Biochemist: The target is a DUF3016 domain-containing protein from Ferrimonas: MRVFAWLMVLVMSPMVSAAGGDDQQWPTQDGPVTVVWQSPDDYRDVRASSGRQDRYENHVFATLGKEFQKRLQPTLAEGETLTIVVTDLDLAGDVRPSFGAAANDIRVVKSIYPPGINFQWTLKGADGKAIASDSVEIRELNFENTASKMRYQSEALHYELRMIERWVDRDLPEKLASR

The starting minibinder is: SEKEKKRKEIEKQMRKARKQLREYMRRSKRRFERHYRSAPEEDREKIERDYEEDKEEVRQVFEQRMRQLEEELREL

In silico complex, binder last:
């Protein structure tokens, strides 16, 4: 977190926001889905078990942001745009300290460490007017029972990727049915 | 002296390990309390057992590390 606490966003507002590089945006180039990672230092758990915290956070946000984009783009009509503002992220598991007995700590996945994500989304029409929006809070309490069968099983972050997939497939269609 | 420098380094590692344990236990307790509060009543006993088991596992790793550091001090 040392270098990453600056979030390089400091370059955009160097003097006033040096300590407050609170938001990161992972804009999709030329795509209709934008994901904003608001104040990531406030998230419950995105701790790296090894390596630099800022690089790990970039990897996590890029991976999950791309999943949002991939899943959401087909649900949009021509000209529609969708903005996601993530306000909290809790990765599956918890980083267990080695107390110096090993070079790295280890992220331990157990049922007591379910993943979760909180975000707000806004759908806008081609005219730029908001069509629909909602606040979403997800905690995947039974995450271990289904994750072993998913196509994400061999990837880092597969529990978090599955949370996004399930929300897009199961919850979002009901909210969009009345548009 | 070299011996005194090594002693101070080992003692520093012991203090760091104790701090890490305290921080872990605080974080773990907060997470447990949130999980317990949000869970169905029938699941709460299992959640508490799993939390206590996790704490004991971490405590054992900590104690093993402290024994290693204490042995290093004795060998000085």
């Amino acid at each position: 977190m040392r270098v990453f606490a600056w979030l390089m966003v400091l370059v955009m507002s160097p003097m006033v926001s040096a300590a407050g590089g609170d938001d990161q945006q992972w804009p999709t180039q030329d795509g209709p889905v934008t994901v904003v990672w608001q104040s990531p230092d406030d998230y419950r758990d995105v701790r790296a078990s090894s390596g630099r915290q800022d690089r790990y956070e970039n990897h996590v946000f890029a991976t999950l942001g791309k999943e949002f984009q991939k899943r959401l783009q087909p649900t949009l009509a021509e000209g529609e745009t969708l903005t996601i503002v993530v306000t909290d992220l809790d990765l599956a598991g918890d980083v267990r300290p080695s107390f110096g007995a090993a070079a790295n700590d280890i992220r331990v996945v157990k049922s007591i460490y379910p993943p979760g994500i909180n975000f707000q989304w806004t759908l806008k029409g081609a005219d730029g007017k908001a069509i629909a929006s909602d606040s979403v809070e997800i905690r995947e309490l039974n995450f271990e029972n289904t994750a072993s069968k998913m196509r994400y099983q061999s990837e880092a972050l597969h529990y978090e990727l599955r949370m996004i997939e399930r929300w897009v497939d199961r919850d979002l269609p009901e909210k969009l049915a009345s548009r | 002296s070299e011996k005194e420098k090594k002693r101070k380094e080992i003692e520093k590692q012991m203090r760091k390990a104790r701090k890490q344990l305290r921080e872990y236990m605080r974080r773990s307790k907060r997470r447990f309390e949130r999980h317990y509060r949000s869970a169905p009543e029938e699941d709460r006993e299992k959640i508490e057992r799993d939390y206590e088991e996790d704490k004991e596992e971490v405590r054992q790793v900590f104690e093993q590390r402290m024994r290693q550091l204490e042995e290093e001090l004795r060998e000085l």

Structural biologist: All the structures and outcomes here are computed predictions, not measurements.

Biochemist: What do L21A, R27F and R31Q do to the interaction with the target?

Structural biologist: They are predicted to loosen it. All sit in the binder's first helix. Ala21 still meets target Phe99, but Phe27 loses arginine's salt bridge to target Asp94, and Gln31 gives up bridges to target Asp45, Asp90 and Asp94. The binder also shifts. Removing positive charge beside this acidic cluster is the likely cost, so the starting design stays.

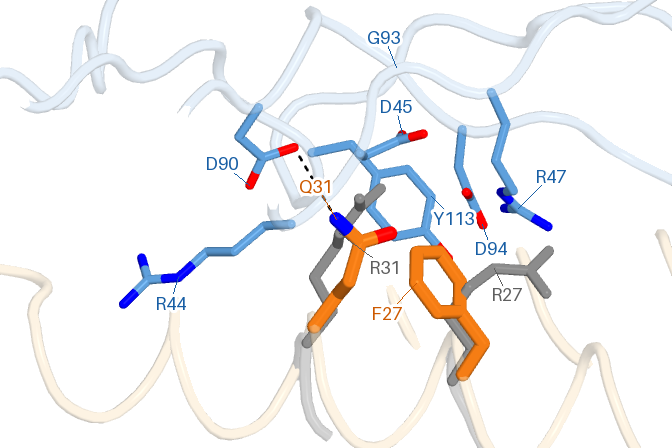
R31Q and R27F near target Asp45, Arg47, Asp90 and Asp94, with old side chains gray, new ones orange and target residues blue. Dashes in these pictures mark polar contacts in a single prediction; the text counts only contacts that most of the models share.

Biochemist: What do L21I, R31K and A39S mean for target engagement?

Structural biologist: Probably stronger engagement. Ile21 keeps leucine's contact with target Phe99, and Lys31, still positive, bridges the same three aspartates. Ser39, in a binder loop, grazes target Leu141, while binder Ser28 gains a hydrogen bond to target Tyr113. No single swap can take the credit, and all three carry forward in the best design so far.

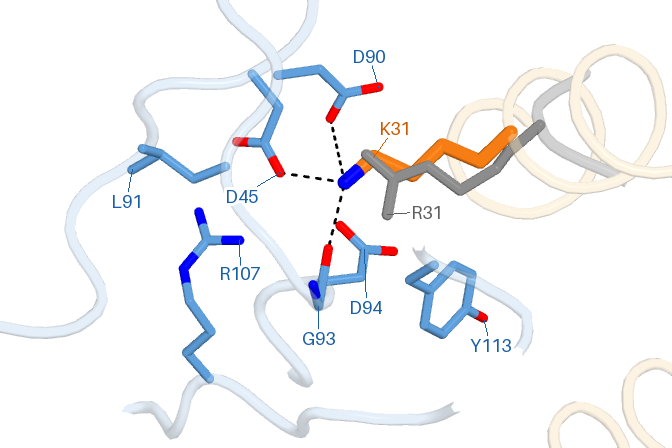
R31K among target Asp45, Asp90, Asp94 and Tyr113.

Biochemist: Would R27Q, H35Y and I47A be a gain or a loss?

Structural biologist: Neither, by the prediction, so they are not kept. Tyr35, late in the first helix, extends histidine's contact with target Ile112 and Pro114 to Ser111 and Leu141. Gln27 loses the bridge to target Asp94, and the binder's second helix barely reaches target Ile112 from position 47 either way. Extra packing may offset lost polar contacts.

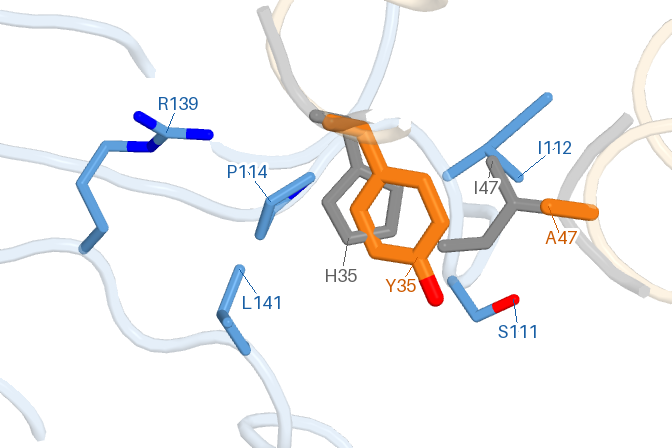
H35Y and I47A near target Ser111, Ile112, Pro114 and Leu141.

Biochemist: What affinity change is expected for A17V, Y24V and R34D?

Structural biologist: None to speak of is predicted. Along the first helix, Val17 still touches target Phe99, but Val24 lacks the hydroxyl tyrosine offered target Tyr113. Asp34 pairs with target Arg44 and Arg139, where arginine faced like charges, yet now meets the like charge of target Asp90. These effects may cancel, and the design stays unchanged.

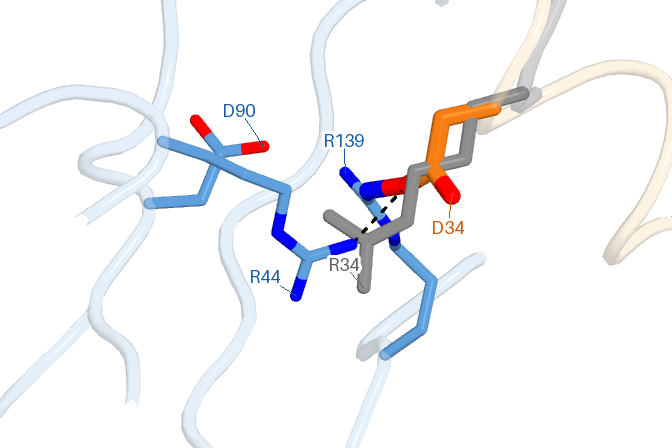
R34D beside target Arg44, Asp90 and Arg139.

Biochemist: Do Q20N, S28R and K31L make it bind better?

Structural biologist: No, the mutant is predicted to bind worse. The shorter Asn20 keeps target Phe99 but loses Pro97. Arg28 trades serine's hydrogen bond to target Tyr113 for a bridge to Asp94. That apparently cannot make up for uncharged Leu31, which abandons all three target aspartates.

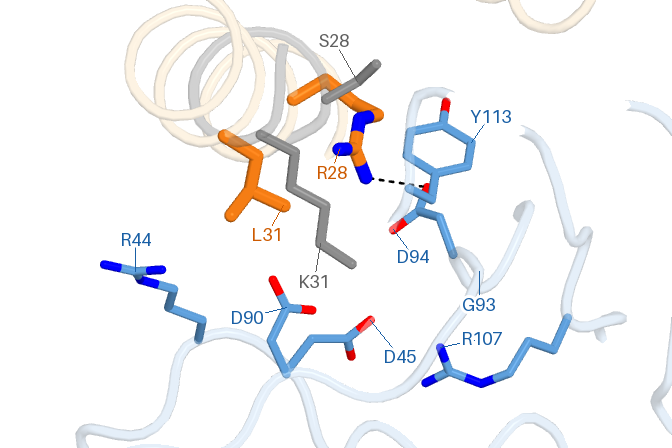
K31L and S28R near target Asp45, Asp90, Asp94 and Tyr113.

Biochemist: With I21L, R27H and R65V, is it a worse binder than the best design so far?

Structural biologist: Yes, it is modelled as weaker. Leu21 restores the original residue against target Phe99, while His27 loses the links to target Asp94 and the Val95 backbone. In the second helix, Arg65 hydrogen-bonds to the backbone of target Phe99 and Gly100, which valine's side chain cannot do. Either arginine could account for the loss.

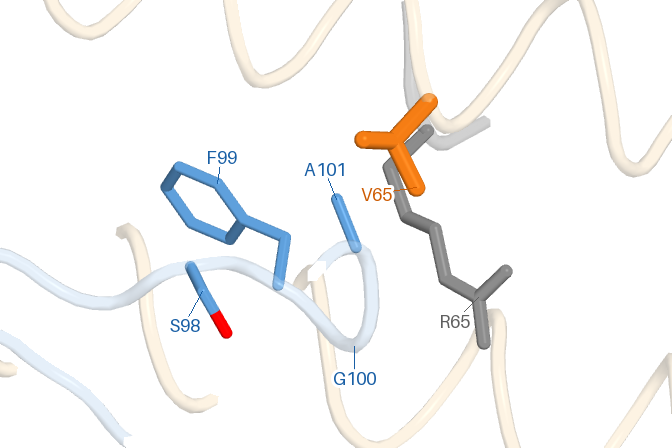
R65V beside target Phe99, Gly100 and Ala101.

Biochemist: How do E57D, V58L and R65F affect the interaction?

Structural biologist: They loosen it greatly in the prediction. All are in the second helix. Asp57 keeps glutamate's charge but seems too short to bridge target Arg96 and Lys110. Leu58 contacts target Arg96 and Phe99 as valine does. Phe65 rests against target Phe99 without arginine's backbone hydrogen bonds, so polar anchors go at two positions.

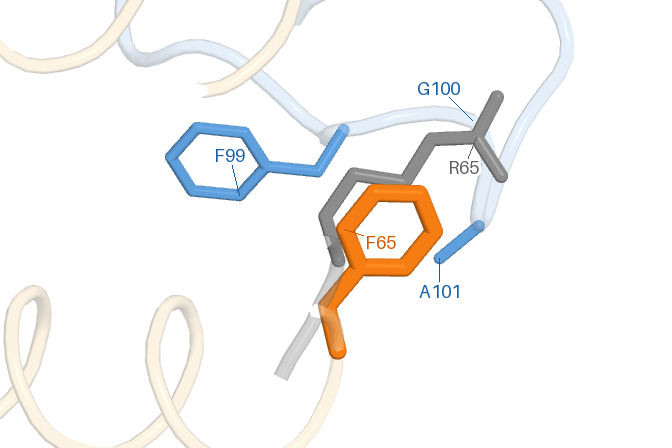
R65F next to target Phe99, Gly100 and Ala101.

Biochemist: What should I21E, D50T and R65Y do to engagement?

Structural biologist: Probably weaken it. Glu21 puts a charge against the nonpolar ring of target Phe99. Thr50, in the second helix, touches target Ile112 just as aspartate does. Tyr65 has a hydroxyl, yet it too misses the bonds to the target's loop backbone, suggesting that arginine's shape matters.

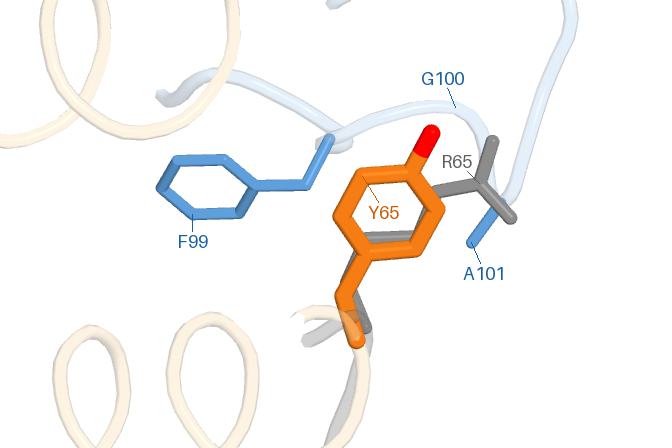
R65Y with target Phe99, Gly100 and Ala101.

Biochemist: Are R27L, S28G and D54P a gain or a loss?

Structural biologist: A large predicted loss. Leu27 and Gly28 make no lasting target contact. Pro54, in the second helix, forfeits aspartate's bridges to target Arg96 and Lys110 and its hydrogen bond to Tyr113. Glycine and proline also tend to destabilize helices, which may help explain why the binder shifts position.

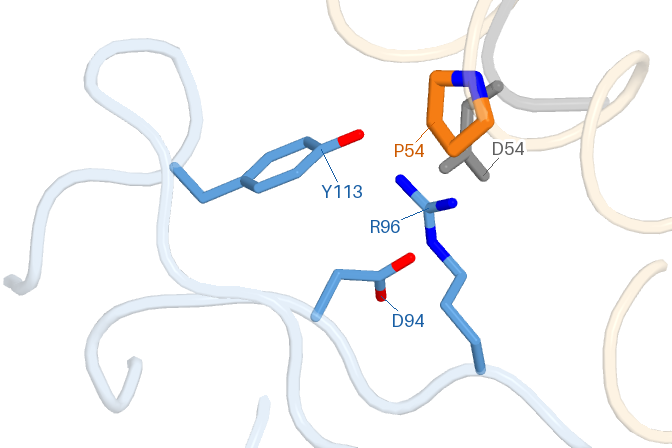
D54P near target Asp94, Arg96 and Tyr113, with the old binder laid onto the new pose.

Biochemist: How is affinity expected to change with Q20W, I21V and S28F?

Structural biologist: Hardly at all in the model, so the design stays as it is. Trp20 keeps target Pro97 and Phe99 and also reaches Asp105. Val21 still meets target Phe99, while Phe28 only brushes target Tyr113, losing serine's hydrogen bond. That bond looks dispensable, unless tryptophan compensates.

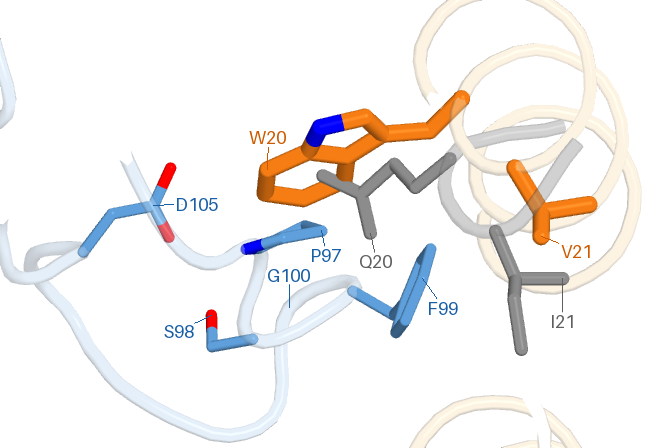
Q20W and I21V near target Pro97, Phe99 and Asp105.

Biochemist: Does binding improve with A17Y, Q20M and H35S?

Structural biologist: No, predicted binding falls. Tyr17 adds a hydrogen bond to the backbone of target Phe99, but Met20 loses target Pro97 and the small Ser35 loses target Pro114. Elsewhere, binder Asp54 drops its bridge to target Lys110. The scattered losses seem to outweigh the additions.

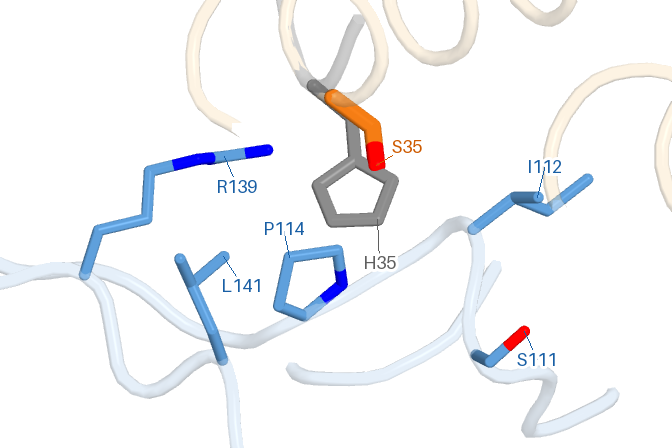
H35S beside target Ile112, Pro114 and Leu141.

Biochemist: Do H35D, Y51L and D54Y leave it worse than the best design so far?

Structural biologist: No, it is predicted to bind about the same, and they are set aside. Asp35 leaves target Ile112 and Pro114 to bridge Arg44. In the second helix, Leu51 sits more firmly on target Ile112, and Tyr54 replaces aspartate's salt bridges with packing against target Lys110, Ile112 and Tyr113. Position 54 apparently can do without a charge.

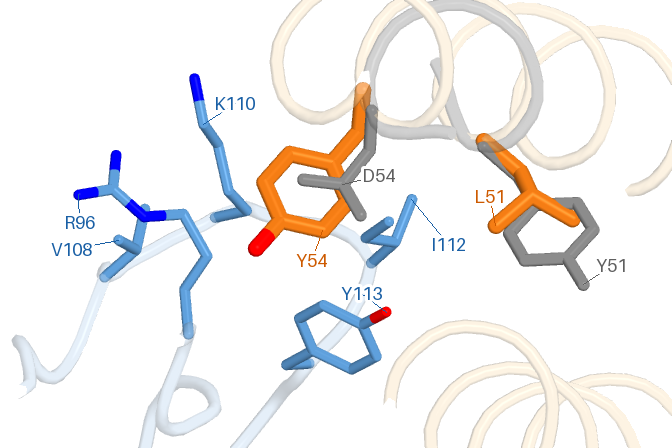
D54Y and Y51L near target Lys110, Ile112 and Tyr113.

Biochemist: What happens to the interaction with K31E, K46L and R65H?

Structural biologist: It loosens in the model. Glu31 loses all three salt bridges, as one would expect of an acid facing the target's aspartates. Leu46, in the second helix, gives up a faint touch on target Ser111. His65 keeps the backbone bond to target Phe99 but not Gly100. The charge reversal is my main suspect.

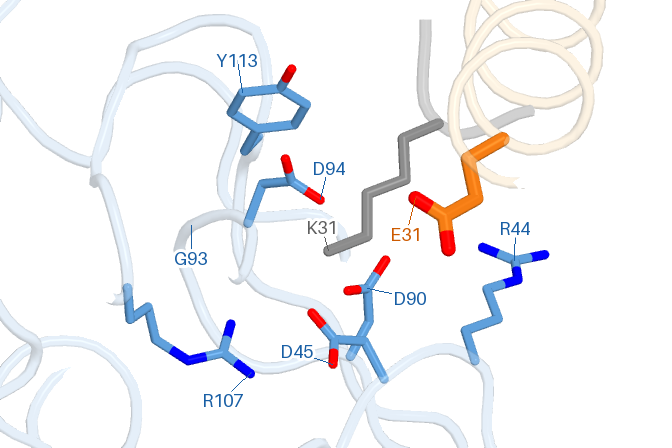
K31E near target Arg44, Asp45, Asp90 and Asp94.

Biochemist: What is the consequence of H35V, I47P and D54I for engagement?

Structural biologist: Probably stronger engagement. Val35 keeps target Ile112 and Pro114 and adds Leu141. Ile54 gives up aspartate's polar bonds and lies against target Lys110, Ile112 and Tyr113. Pro47 makes only light contact, while binder Phe32 now meets target Ile112. I infer that nonpolar cover suits this patch, though the swaps are not separated. All three join the best design so far.

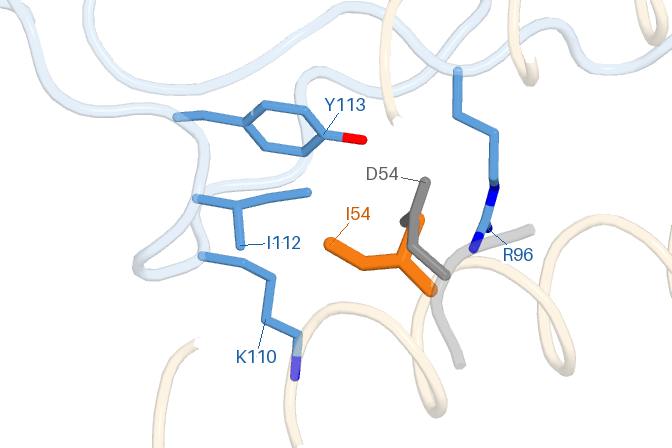
D54I with target Arg96, Lys110, Ile112 and Tyr113.

Biochemist: Would Q20L, P47N and R65E count as a gain or a loss?

Structural biologist: A large loss, as computed. Leu20 loses target Pro97, though Asn47 sits closer against target Ile112. Glu65 still touches target Phe99 and Ala101, but its carboxylate cannot donate arginine's hydrogen bonds to the loop backbone. That fits the other replacements at 65.

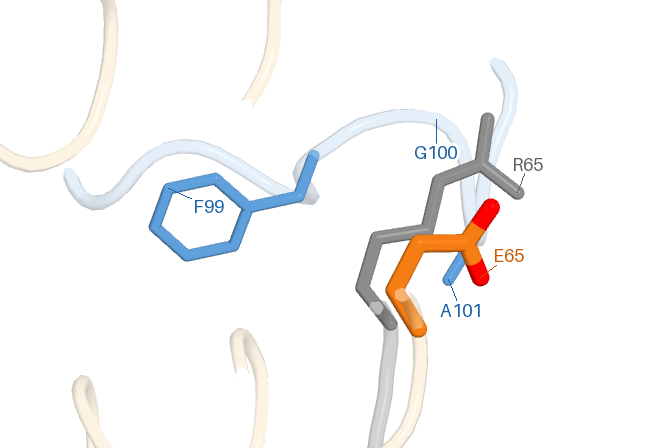
R65E alongside target Phe99, Gly100 and Ala101.

Biochemist: What affinity change should D50N, E53I and E57R bring?

Structural biologist: A predicted decrease. Asn50 keeps one of aspartate's hydrogen bonds to target Ser111 but loses the one to its backbone. Further along the second helix, Ile53 drops glutamate's bridge to target Lys110, and Arg57 turns attraction to target Arg96 into repulsion. This basic patch seems to favor acidic partners.

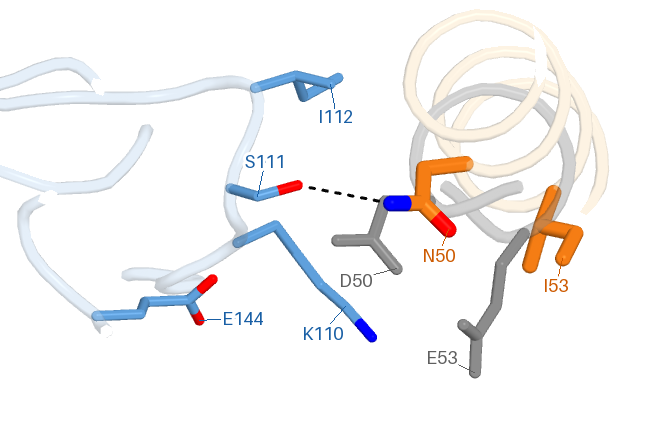
D50N and E53I near target Lys110, Ser111 and Glu144.

Biochemist: Is binding any better with Y51W, E53R and E57P?

Structural biologist: No, it is predicted to be worse. The bulkier Trp51 loses tyrosine's contact with target Ile112. Arg53 and Pro57 remove the bridges to target Lys110 and Arg96, respectively, and proline may also strain the helix. Again, weaker predicted binding accompanies the loss of both glutamates.

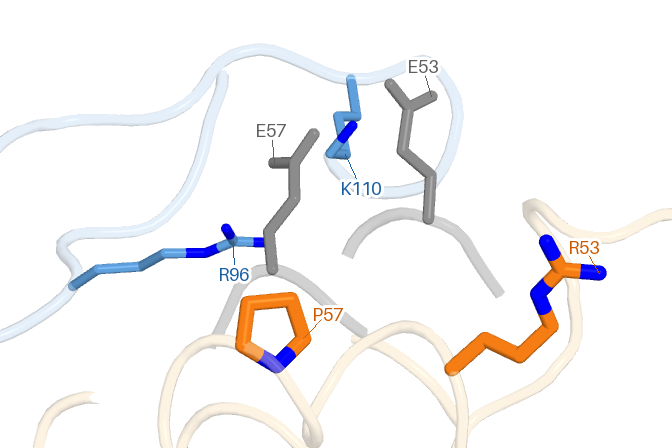
E57P and E53R near target Arg96 and Lys110.

Biochemist: After Q20E, I54Q and F62Y, is it worse than the best design so far?

Structural biologist: Yes, predicted binding is weaker. Glu20 loses target Pro97, while Tyr62, in the second helix, keeps phenylalanine's contact with target Phe99. Gln54 touches target Lys110 but lets go of Ile112 and Tyr113, consistent with that spot favoring a nonpolar side chain.

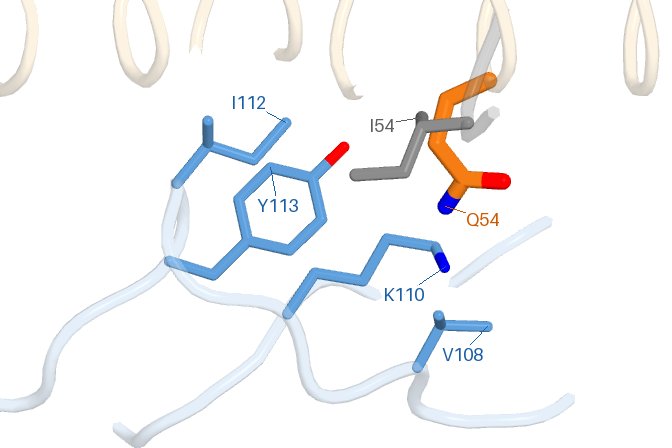
I54Q beside target Lys110, Ile112 and Tyr113.

Biochemist: Which design is best overall, and what does this target want from a binder?

Structural biologist: The best carries L21I, R31K, H35V, A39S, I47P and D54I, and is predicted to bind better than the start, with a confidently modelled interface: SEKEKKRKEIEKQMRKARKQIREYMRRSKRKFERVYRSSPEEDREKPERDYEEIKEEVRQVFEQRMRQLEEELREL

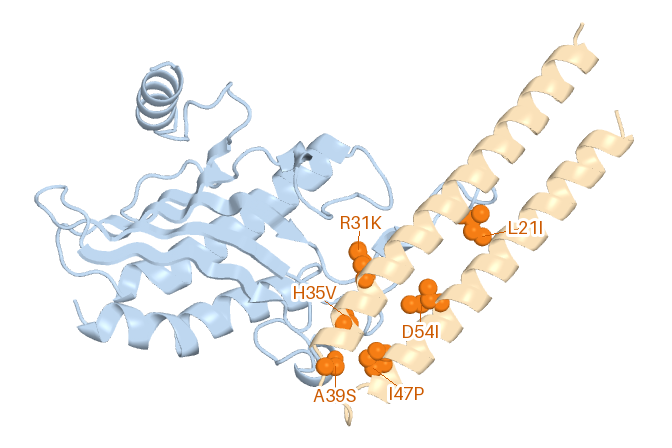
The whole final complex, with the target pale blue, the binder pale orange and side chains that differ from the start as orange spheres.

Structural biologist: The predictions favor lysine or arginine at binder position 31, facing target Asp45, Asp90 and Asp94. Arg27 supports it, though one mutant tolerates glutamine there. They also favor binder Arg65 bonding to the backbone of target Phe99 and Gly100, and binder Glu53 and Glu57 opposite target Lys110 and Arg96.

Around these polar anchors, they favor nonpolar packing: binder Ala17, Ile21, Val58, Val61 and Phe62 around target Phe99, and binder Val35 and Ile54 on the patch around target Ile112. They argue against neutral or acidic residues at 31, replacing Arg65, shortening or reversing the acid at 57, and proline at 54 or 57. Since the swaps come in groups, each preference remains an inference.